# Editing a helical minibinder against a cupredoxin

The target is a cupredoxin family copper-binding protein from Bacteroidota: MHYTLEILRNSIYFLCFVFLLSSCSPVQEKTIPKVHTVEIKQMKFQPAELTVQKGDTVVWINKDIVAHDVTEESNKAWTSSILPLGKSWSMVATQSSNYYCSIHVVMKGKLVVQ

The starting binder has 83 residues: WMRRQMRSMRHLMRELRELLGRPATPEVIEQMQSIMEVLEAEMQELEEEAMRRPPSRREMRQMMRIRRELQRLQRRLRRALAQ

Predicted complex (target, then binder):
Amino acid sequence: MHYTLEILRNSIYFLCFVFLLSSCSPVQEKTIPKVHTVEIKQMKFQPAELTVQKGDTVVWINKDIVAHDVTEESNKAWTSSILPLGKSWSMVATQSSNYYCSIHVVMKGKLVVQ
Amino acid sequence: WMRRQMRSMRHLMRELRELLGRPATPEVIEQMQSIMEVLEAEMQELEEEAMRRPPSRREMRQMMRIRRELQRLQRRLRRALAQ
Repeated sequence: MHYTLEILRNSIYFLCFVFLLSSCSPVQEKTIPKVHTVEIKQMKFQPAELTVQKGDTVVWINKDIVAHDVTEESNKAWTSSILPLGKSWSMVATQSSNYYCSIHVVMKGKLVVQ
Repeated sequence: WMRRQMRSMRHLMRELRELLGRPATPEVIEQMQSIMEVLEAEMQELEEEAMRRPPSRREMRQMMRIRRELQRLQRRLRRALAQ
């Protein structure tokens, strides 16, 4: 009876010690954030829906002659301001958003952040 | 809703008029065609909404002016594409 209690106690210390050695978190390899491009062309966002990881960068580039912008739809939490032909704007993706061009309100896009 | 849609259409029509005054390069032609596609879809939506909710007299006059101007721009674009 006494030997079983001491063996169990010592086994708990060994398991806790092994757990502490094993709890050295693997060095989480910091992935290089990816860069995604959305082209604004032919009065459309291309692609119209983009899925990215949290922390990735999204770049919108205007390839239309007419100016566009990229504006968050629900409460206008972010906006690129005006992008003439050849101009771009980028943002770090933190949460999923619906967005649109505030100049051409029919133009809709969706950012899905995983 | 209708007021925001008509404002959007008027802006697009101004952009199309400006492009019609430029040399008809392939890039200009592509832009004009994409704007016309949007205008035609927006006009259809506007007319469908007018069937669901009859517009006021003021709204009807504004819609009629937009339709007439769109028809003018459609003819100008067809002429530009035929050259």

The site lies mostly on the target's loops: Gln42 and Met43, Asp64 to Ala67, and Ile103 to Val106. Strand residues Lys44, Tyr100 and Lys108 complete it. The binder faces this surface with its first two helices.

Every structure and binding outcome here comes from computation, and none has been measured. Each design edits the incumbent, the best binder so far, and is compared with it.

## Design 1: Gln5 to Asn

What happens when this amide side chain in helix 1 is shortened?

Prediction: Computed binding is essentially unchanged. Neither Gln5 nor Asn5 keeps a steady contact with the target, so the interface has little to gain or lose. The starting binder remains the incumbent.

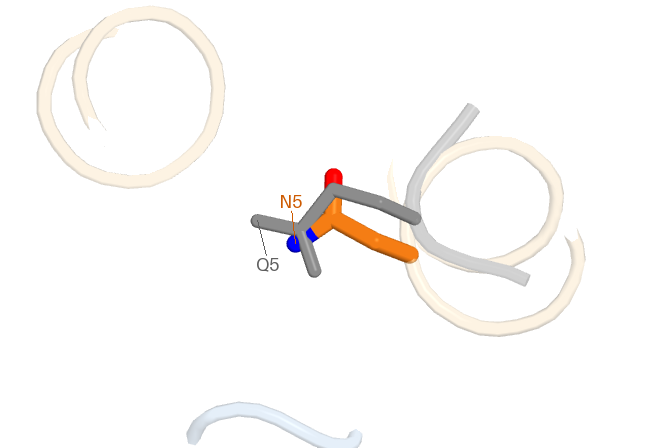
Gln5 to Asn, with no target residue near enough to draw; close-ups show old side chains in gray, new ones in orange and target residues in blue. In every panel, a dashed line is a polar contact in that particular model; only those that persist from model to model count as bonds in the text.

## Design 2: Met51 to Ala

Does trimming this methionine in helix 2 matter?

Prediction: The edit is computed to be neutral. Position 51 has no lasting target contact with either side chain, which probably explains the tolerance. Met51 stays.

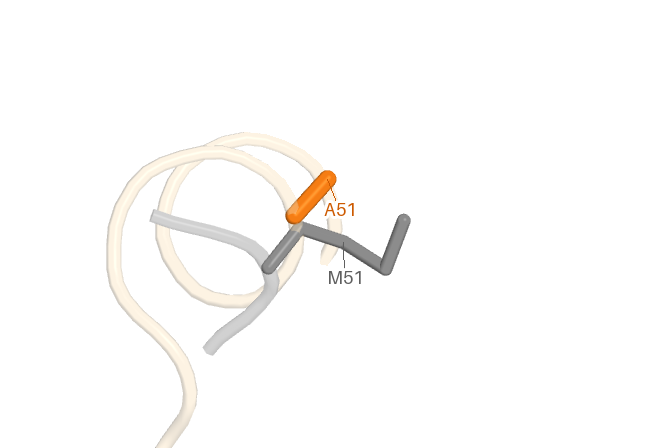
Met51 to Ala, with no target residue within drawing range.

## Design 3: Leu19 to Lys

How does a positive charge fare at this position in helix 1?

Prediction: The edit is predicted to destabilize the complex severely. Leu19 only grazes the target's Ile65 and Val66, yet with lysine no reliable binding arrangement emerges. A charge may be poorly tolerated beside these nonpolar residues, or leucine may support the binder's own fold. Leu19 stays.

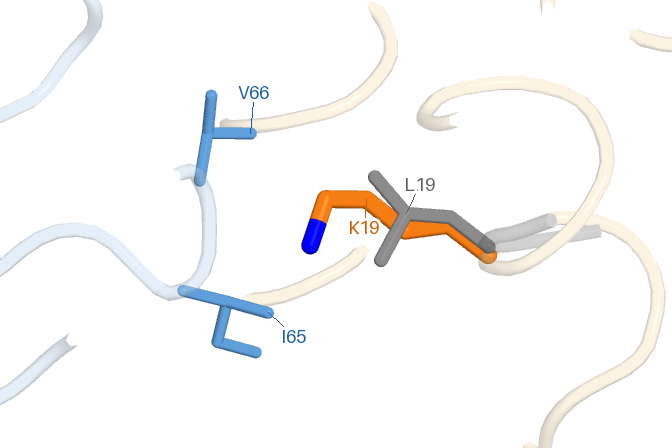
Leu19 to Lys beside target Ile65 and Val66.

## Design 4: Val38 to Ala

What follows from a smaller side chain midway along helix 2?

Prediction: Computed binding goes up. Val38 rests against the target's Met43 and Val106, while Ala38 keeps only Met43. Elsewhere, binder Ser8 now lies against target Val105 and hydrogen-bonds to its backbone, although binder Arg4 comes near the like-charged target Lys108. Removing bulk plausibly lets helix 1 settle closer. This design becomes the incumbent.

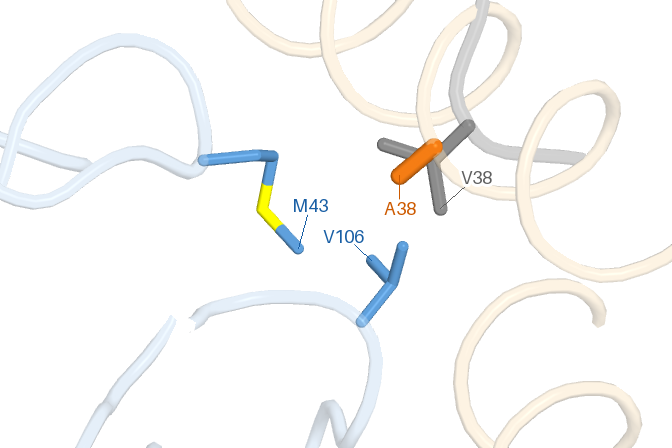
Val38 to Ala with target Met43 and Val106.

## Design 5: His11 to Tyr, Glu15 to Lys, Leu19 to Phe, Glu27 to Asp

What do these edits in helices 1 and 2 do together?

Prediction: Predicted binding is far weaker, and the binder cannot be placed with confidence. In the incumbent, His11 meets target Ile103, Glu15 hydrogen-bonds to target His104, and Leu19 and Glu27 brush target Ile65. Larger rings could crowd the site and the charge reversal could disrupt the hydrogen bond, but no single edit can be blamed. None is kept.

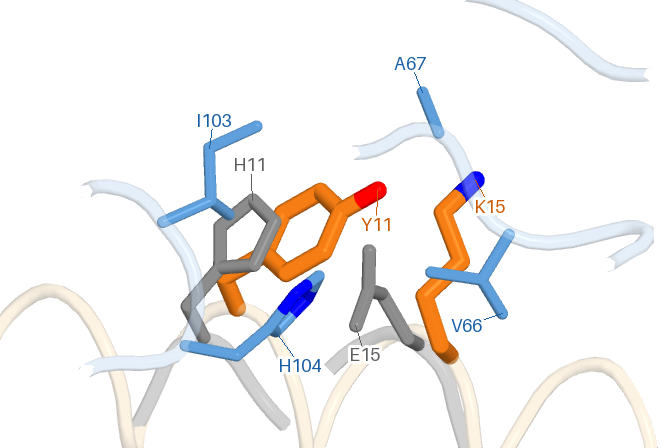
His11 to Tyr and Glu15 to Lys with target Val66, Ala67, Ile103 and His104.

## Design 6: Glu42 to Val

What is the effect of exchanging this acid in helix 2 for a nonpolar residue?

Prediction: Computed binding holds about level. Binder Glu42 lies against target Val106 and hydrogen-bonds to its backbone. Valine keeps the packing without the bond, and the close approach of binder Arg4 to target Lys108 disappears. Either these changes offset each other or the bond contributes little. Glu42 stays.

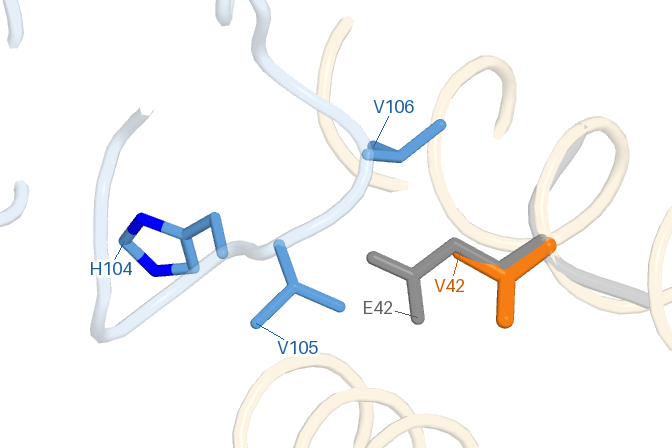
Glu42 to Val with target His104, Val105 and Val106.

## Design 7: Glu15 to Ser

How does a short hydroxyl side chain compare with glutamate here in helix 1?

Prediction: The edit is computed to be unfavorable. Glu15 lies across the target's Val66 and His104 and hydrogen-bonds to the histidine. Serine just brushes Val66 and loses His104 altogether, suggesting that this position needs both reach and a hydrogen-bonding partner for the ring. Glu15 stays.

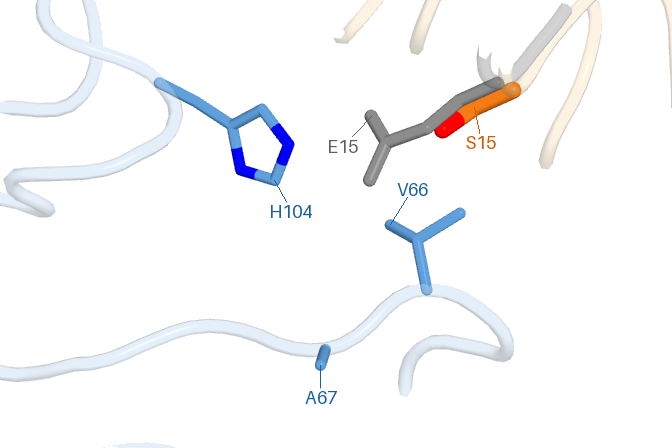
Glu15 to Ser with target Val66, Ala67 and His104.

## Design 8: Glu27 to Lys

What does a charge reversal early in helix 2 do?

Prediction: Predicted binding is neither stronger nor weaker. Glu27 only skims target Ile65, whereas lysine packs against it and hydrogen-bonds to the backbone of target Lys63. The added contacts bring no clear benefit, perhaps because water competes for such bonds at the rim. The incumbent stands.

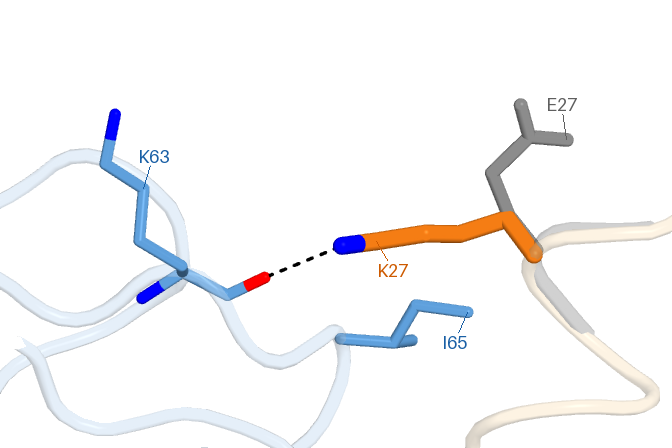
Glu27 to Lys with target Lys63 and Ile65.

## Design 9: Gln31 to Arg

How does arginine fare in place of this glutamine in helix 2?

Prediction: Computed binding goes down sharply, leaving no dependable model of the complex. Gln31 nestles against the target's Asp64, Ile65 and Val66, hydrogen-bonding to the backbone at Ile65 and Val66. Its neutral amide can both donate and accept hydrogen bonds. Arginine is longer, charged and only a donor, so it probably cannot match this loop, despite the nearby aspartate. Gln31 stays.

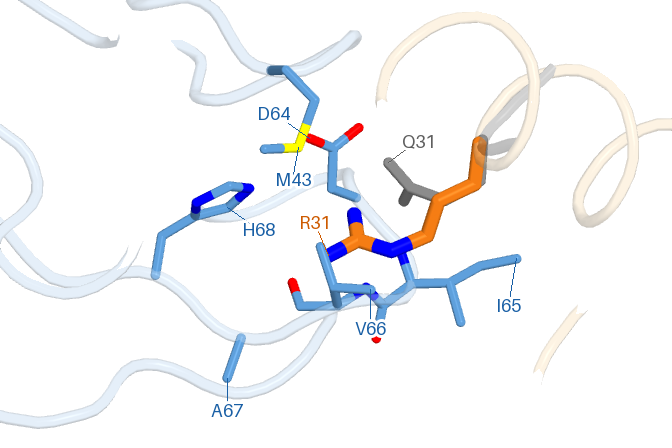
Gln31 to Arg, laid onto the earlier design's pose, with target Met43 and Asp64 through His68.

## Design 10: Ile35 to Leu

Does moving the branch point of this helix 2 side chain matter?

Prediction: The edit leaves the predicted stability of the complex about the same. Both isomers rest on target Met43, whose flexible side chain can probably accommodate either shape. Ile35 is retained.

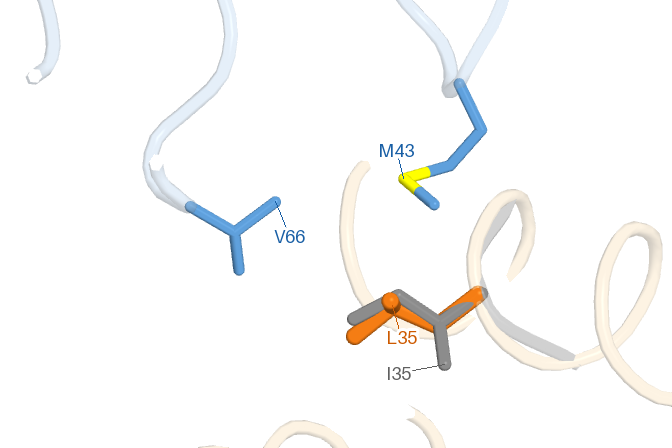
Ile35 to Leu with target Met43 and Val66.

## Design 11: Gln5 to Asn, Leu12 to Met, Ala41 to Lys, Leu70 to Thr

What results from these edits, spread over three helices?

Prediction: Together they are predicted to stabilize the complex. Like leucine, Met12 meets target His104, but its longer, unbranched chain also reaches target Met43. Binder Asn5 and Lys41 pack against target Val105 and Val106 respectively, which their predecessors only grazed. Position 70, in helix 3, has no steady target contact before or after, and binder Glu42 loses its backbone hydrogen bond.

Fuller packing is a plausible cause, though this design cannot apportion credit, and Asn5 alone was neutral in the starting binder. All four edits join Ala38 in the new incumbent.

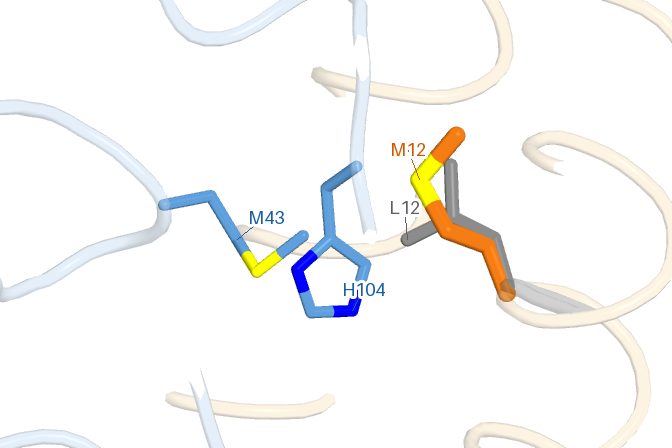
Leu12 to Met with target Met43 and His104.

## Design 12: Ser8 to Asn, Met12 to Leu, Glu15 to Ala, Glu37 to Gln

How does this set, mostly in helix 1, compare with the incumbent?

Prediction: It is computed to be strongly unfavorable, with no trustworthy placement on the target. The incumbent's Ser8 hydrogen-bonds to the backbone of target Ile103 and Val105, Met12 spans target Met43 and His104, and Glu15 bonds to His104. Glu37 merely skims target Lys44. Shortening Glu15 was already costly in design 7, and asparagine may be too large for serine's place, but these effects cannot be separated. The set is dropped.

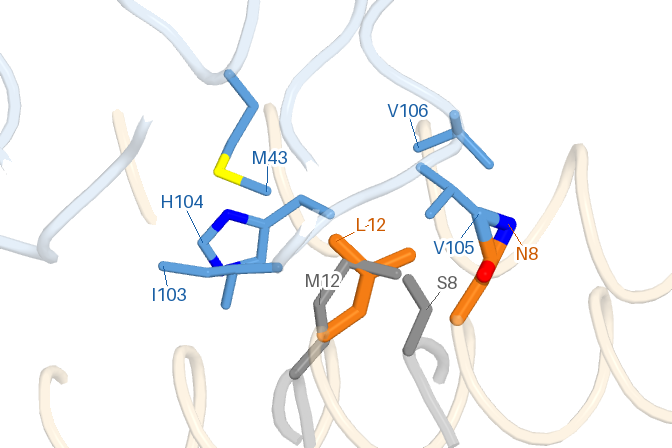
Ser8 to Asn and Met12 to Leu with target Met43 and Ile103 through Val106.

## Design 13: Ala38 to Gln

What does a longer, polar side chain do at this helix 2 position?

Prediction: Predicted binding is weaker. Glutamine touches target Met43 just as alanine does, and binder Glu42 regains its bond to the target's Val106 backbone, so the contacts alone do not explain the decline. With alanine also preferred to valine, limited room is a reasonable inference. Ala38 stays.

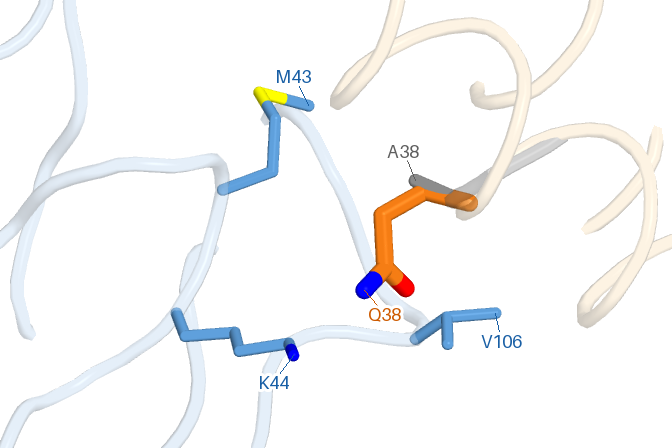
Ala38 to Gln with target Met43, Lys44 and Val106.

## Design 14: Glu42 to Tyr

How does an aromatic ring fare at this position in helix 2?

Prediction: The edit is predicted to destabilize the complex. Binder Glu42 rests on target Val106, while tyrosine packs against both Val105 and Val106 and hydrogen-bonds to their backbone. These richer contacts do not account for the result. Since valine was tolerated in an earlier incumbent, the ring's bulk may be the difficulty. Glu42 is kept.

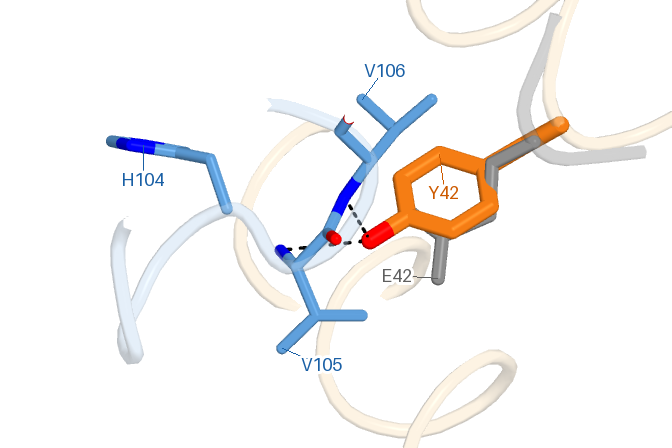
Glu42 to Tyr with target His104, Val105 and Val106.

## Design 15: Asn5 to Ser, Glu15 to Lys, Glu37 to Asp, Lys41 to Gly

What comes of combining a charge reversal with smaller side chains?

Prediction: Computed binding goes down. Lys15 keeps target Val66 but loses His104. Ser5 and Gly41 only brush target Val105 and Val106, and Asp37 loses the faint contact with target Lys44. Binder His11 now packs against and hydrogen-bonds to His104, and binder Glu45 forms a salt bridge with target Lys108, but these gains appear insufficient. Losing Glu15 fits the earlier results, though glycine may also loosen helix 2. The incumbent stands.

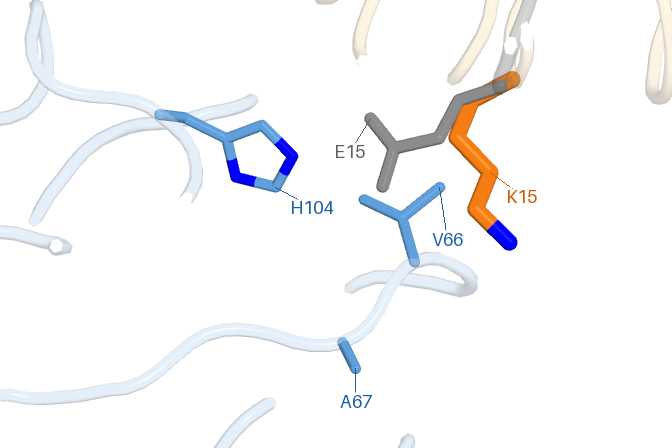
Glu15 to Lys with target Val66, Ala67 and His104.

## Design 16: Lys41 to Ala

What happens when this helix 2 position alone returns to its starting residue?

Prediction: Predicted binding is much the same. Binder Lys41 lies against target Val106, which alanine scarcely reaches. That packing therefore seems dispensable, making Met12 the likelier source of the gain in design 11, although it is never tested alone. Lys41 stays.

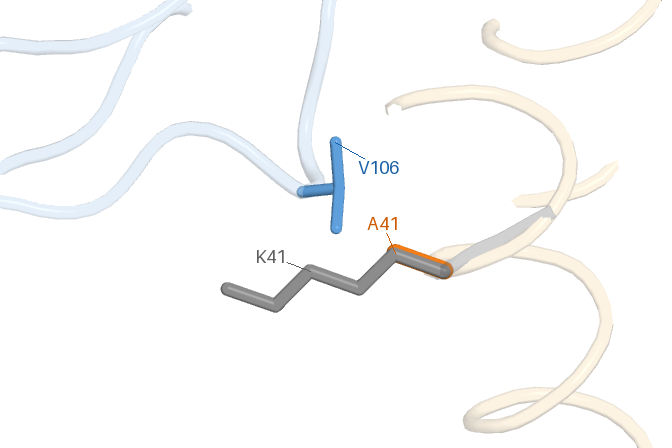
Lys41 to Ala with target Val106.

## The final binder

The best overall is design 11: WMRRNMRSMRHMMRELRELLGRPATPEVIEQMQSIMEALEKEMQELEEEAMRRPPSRREMRQMMRIRRETQRLQRRLRRALAQ

It carries Gln5 to Asn, Leu12 to Met, Val38 to Ala, Ala41 to Lys and Leu70 to Thr. Its interface is modelled with confidence, and its predicted binding is far stronger than the starting binder's.

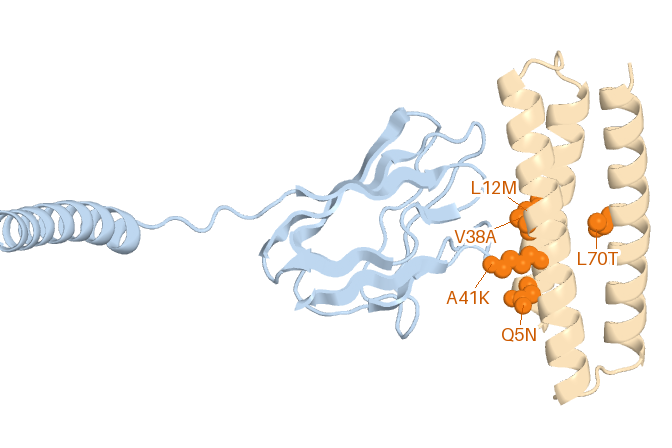
The whole final complex, with the target pale blue, the binder pale orange and side chains that differ from the start as orange spheres.

## What this target wants from a binder

The predictions favor a close fit to the target's loops. On helix 2, they favor Gln31 bonding to the backbone of target Ile65 and Val66, isoleucine or leucine at 35 against target Met43, and a small alanine at 38.

On helix 1, they favor Glu15 reaching target His104, and leucine over lysine at 19. Ser8 against the backbone of target Ile103 and Val105, His11 on Ile103, and Met12 bridging Met43 and His104 also carry the modelled interface, though none is edited in isolation.

Binder positions 5, 27, 41 and 51 tolerate the single edits tried, and 42 accepts valine. The predictions argue against lysine at 19, arginine at 31, replacing Glu15, enlarging Ala38 and tyrosine at 42. At this site, added contacts alone do not ensure stronger predicted binding.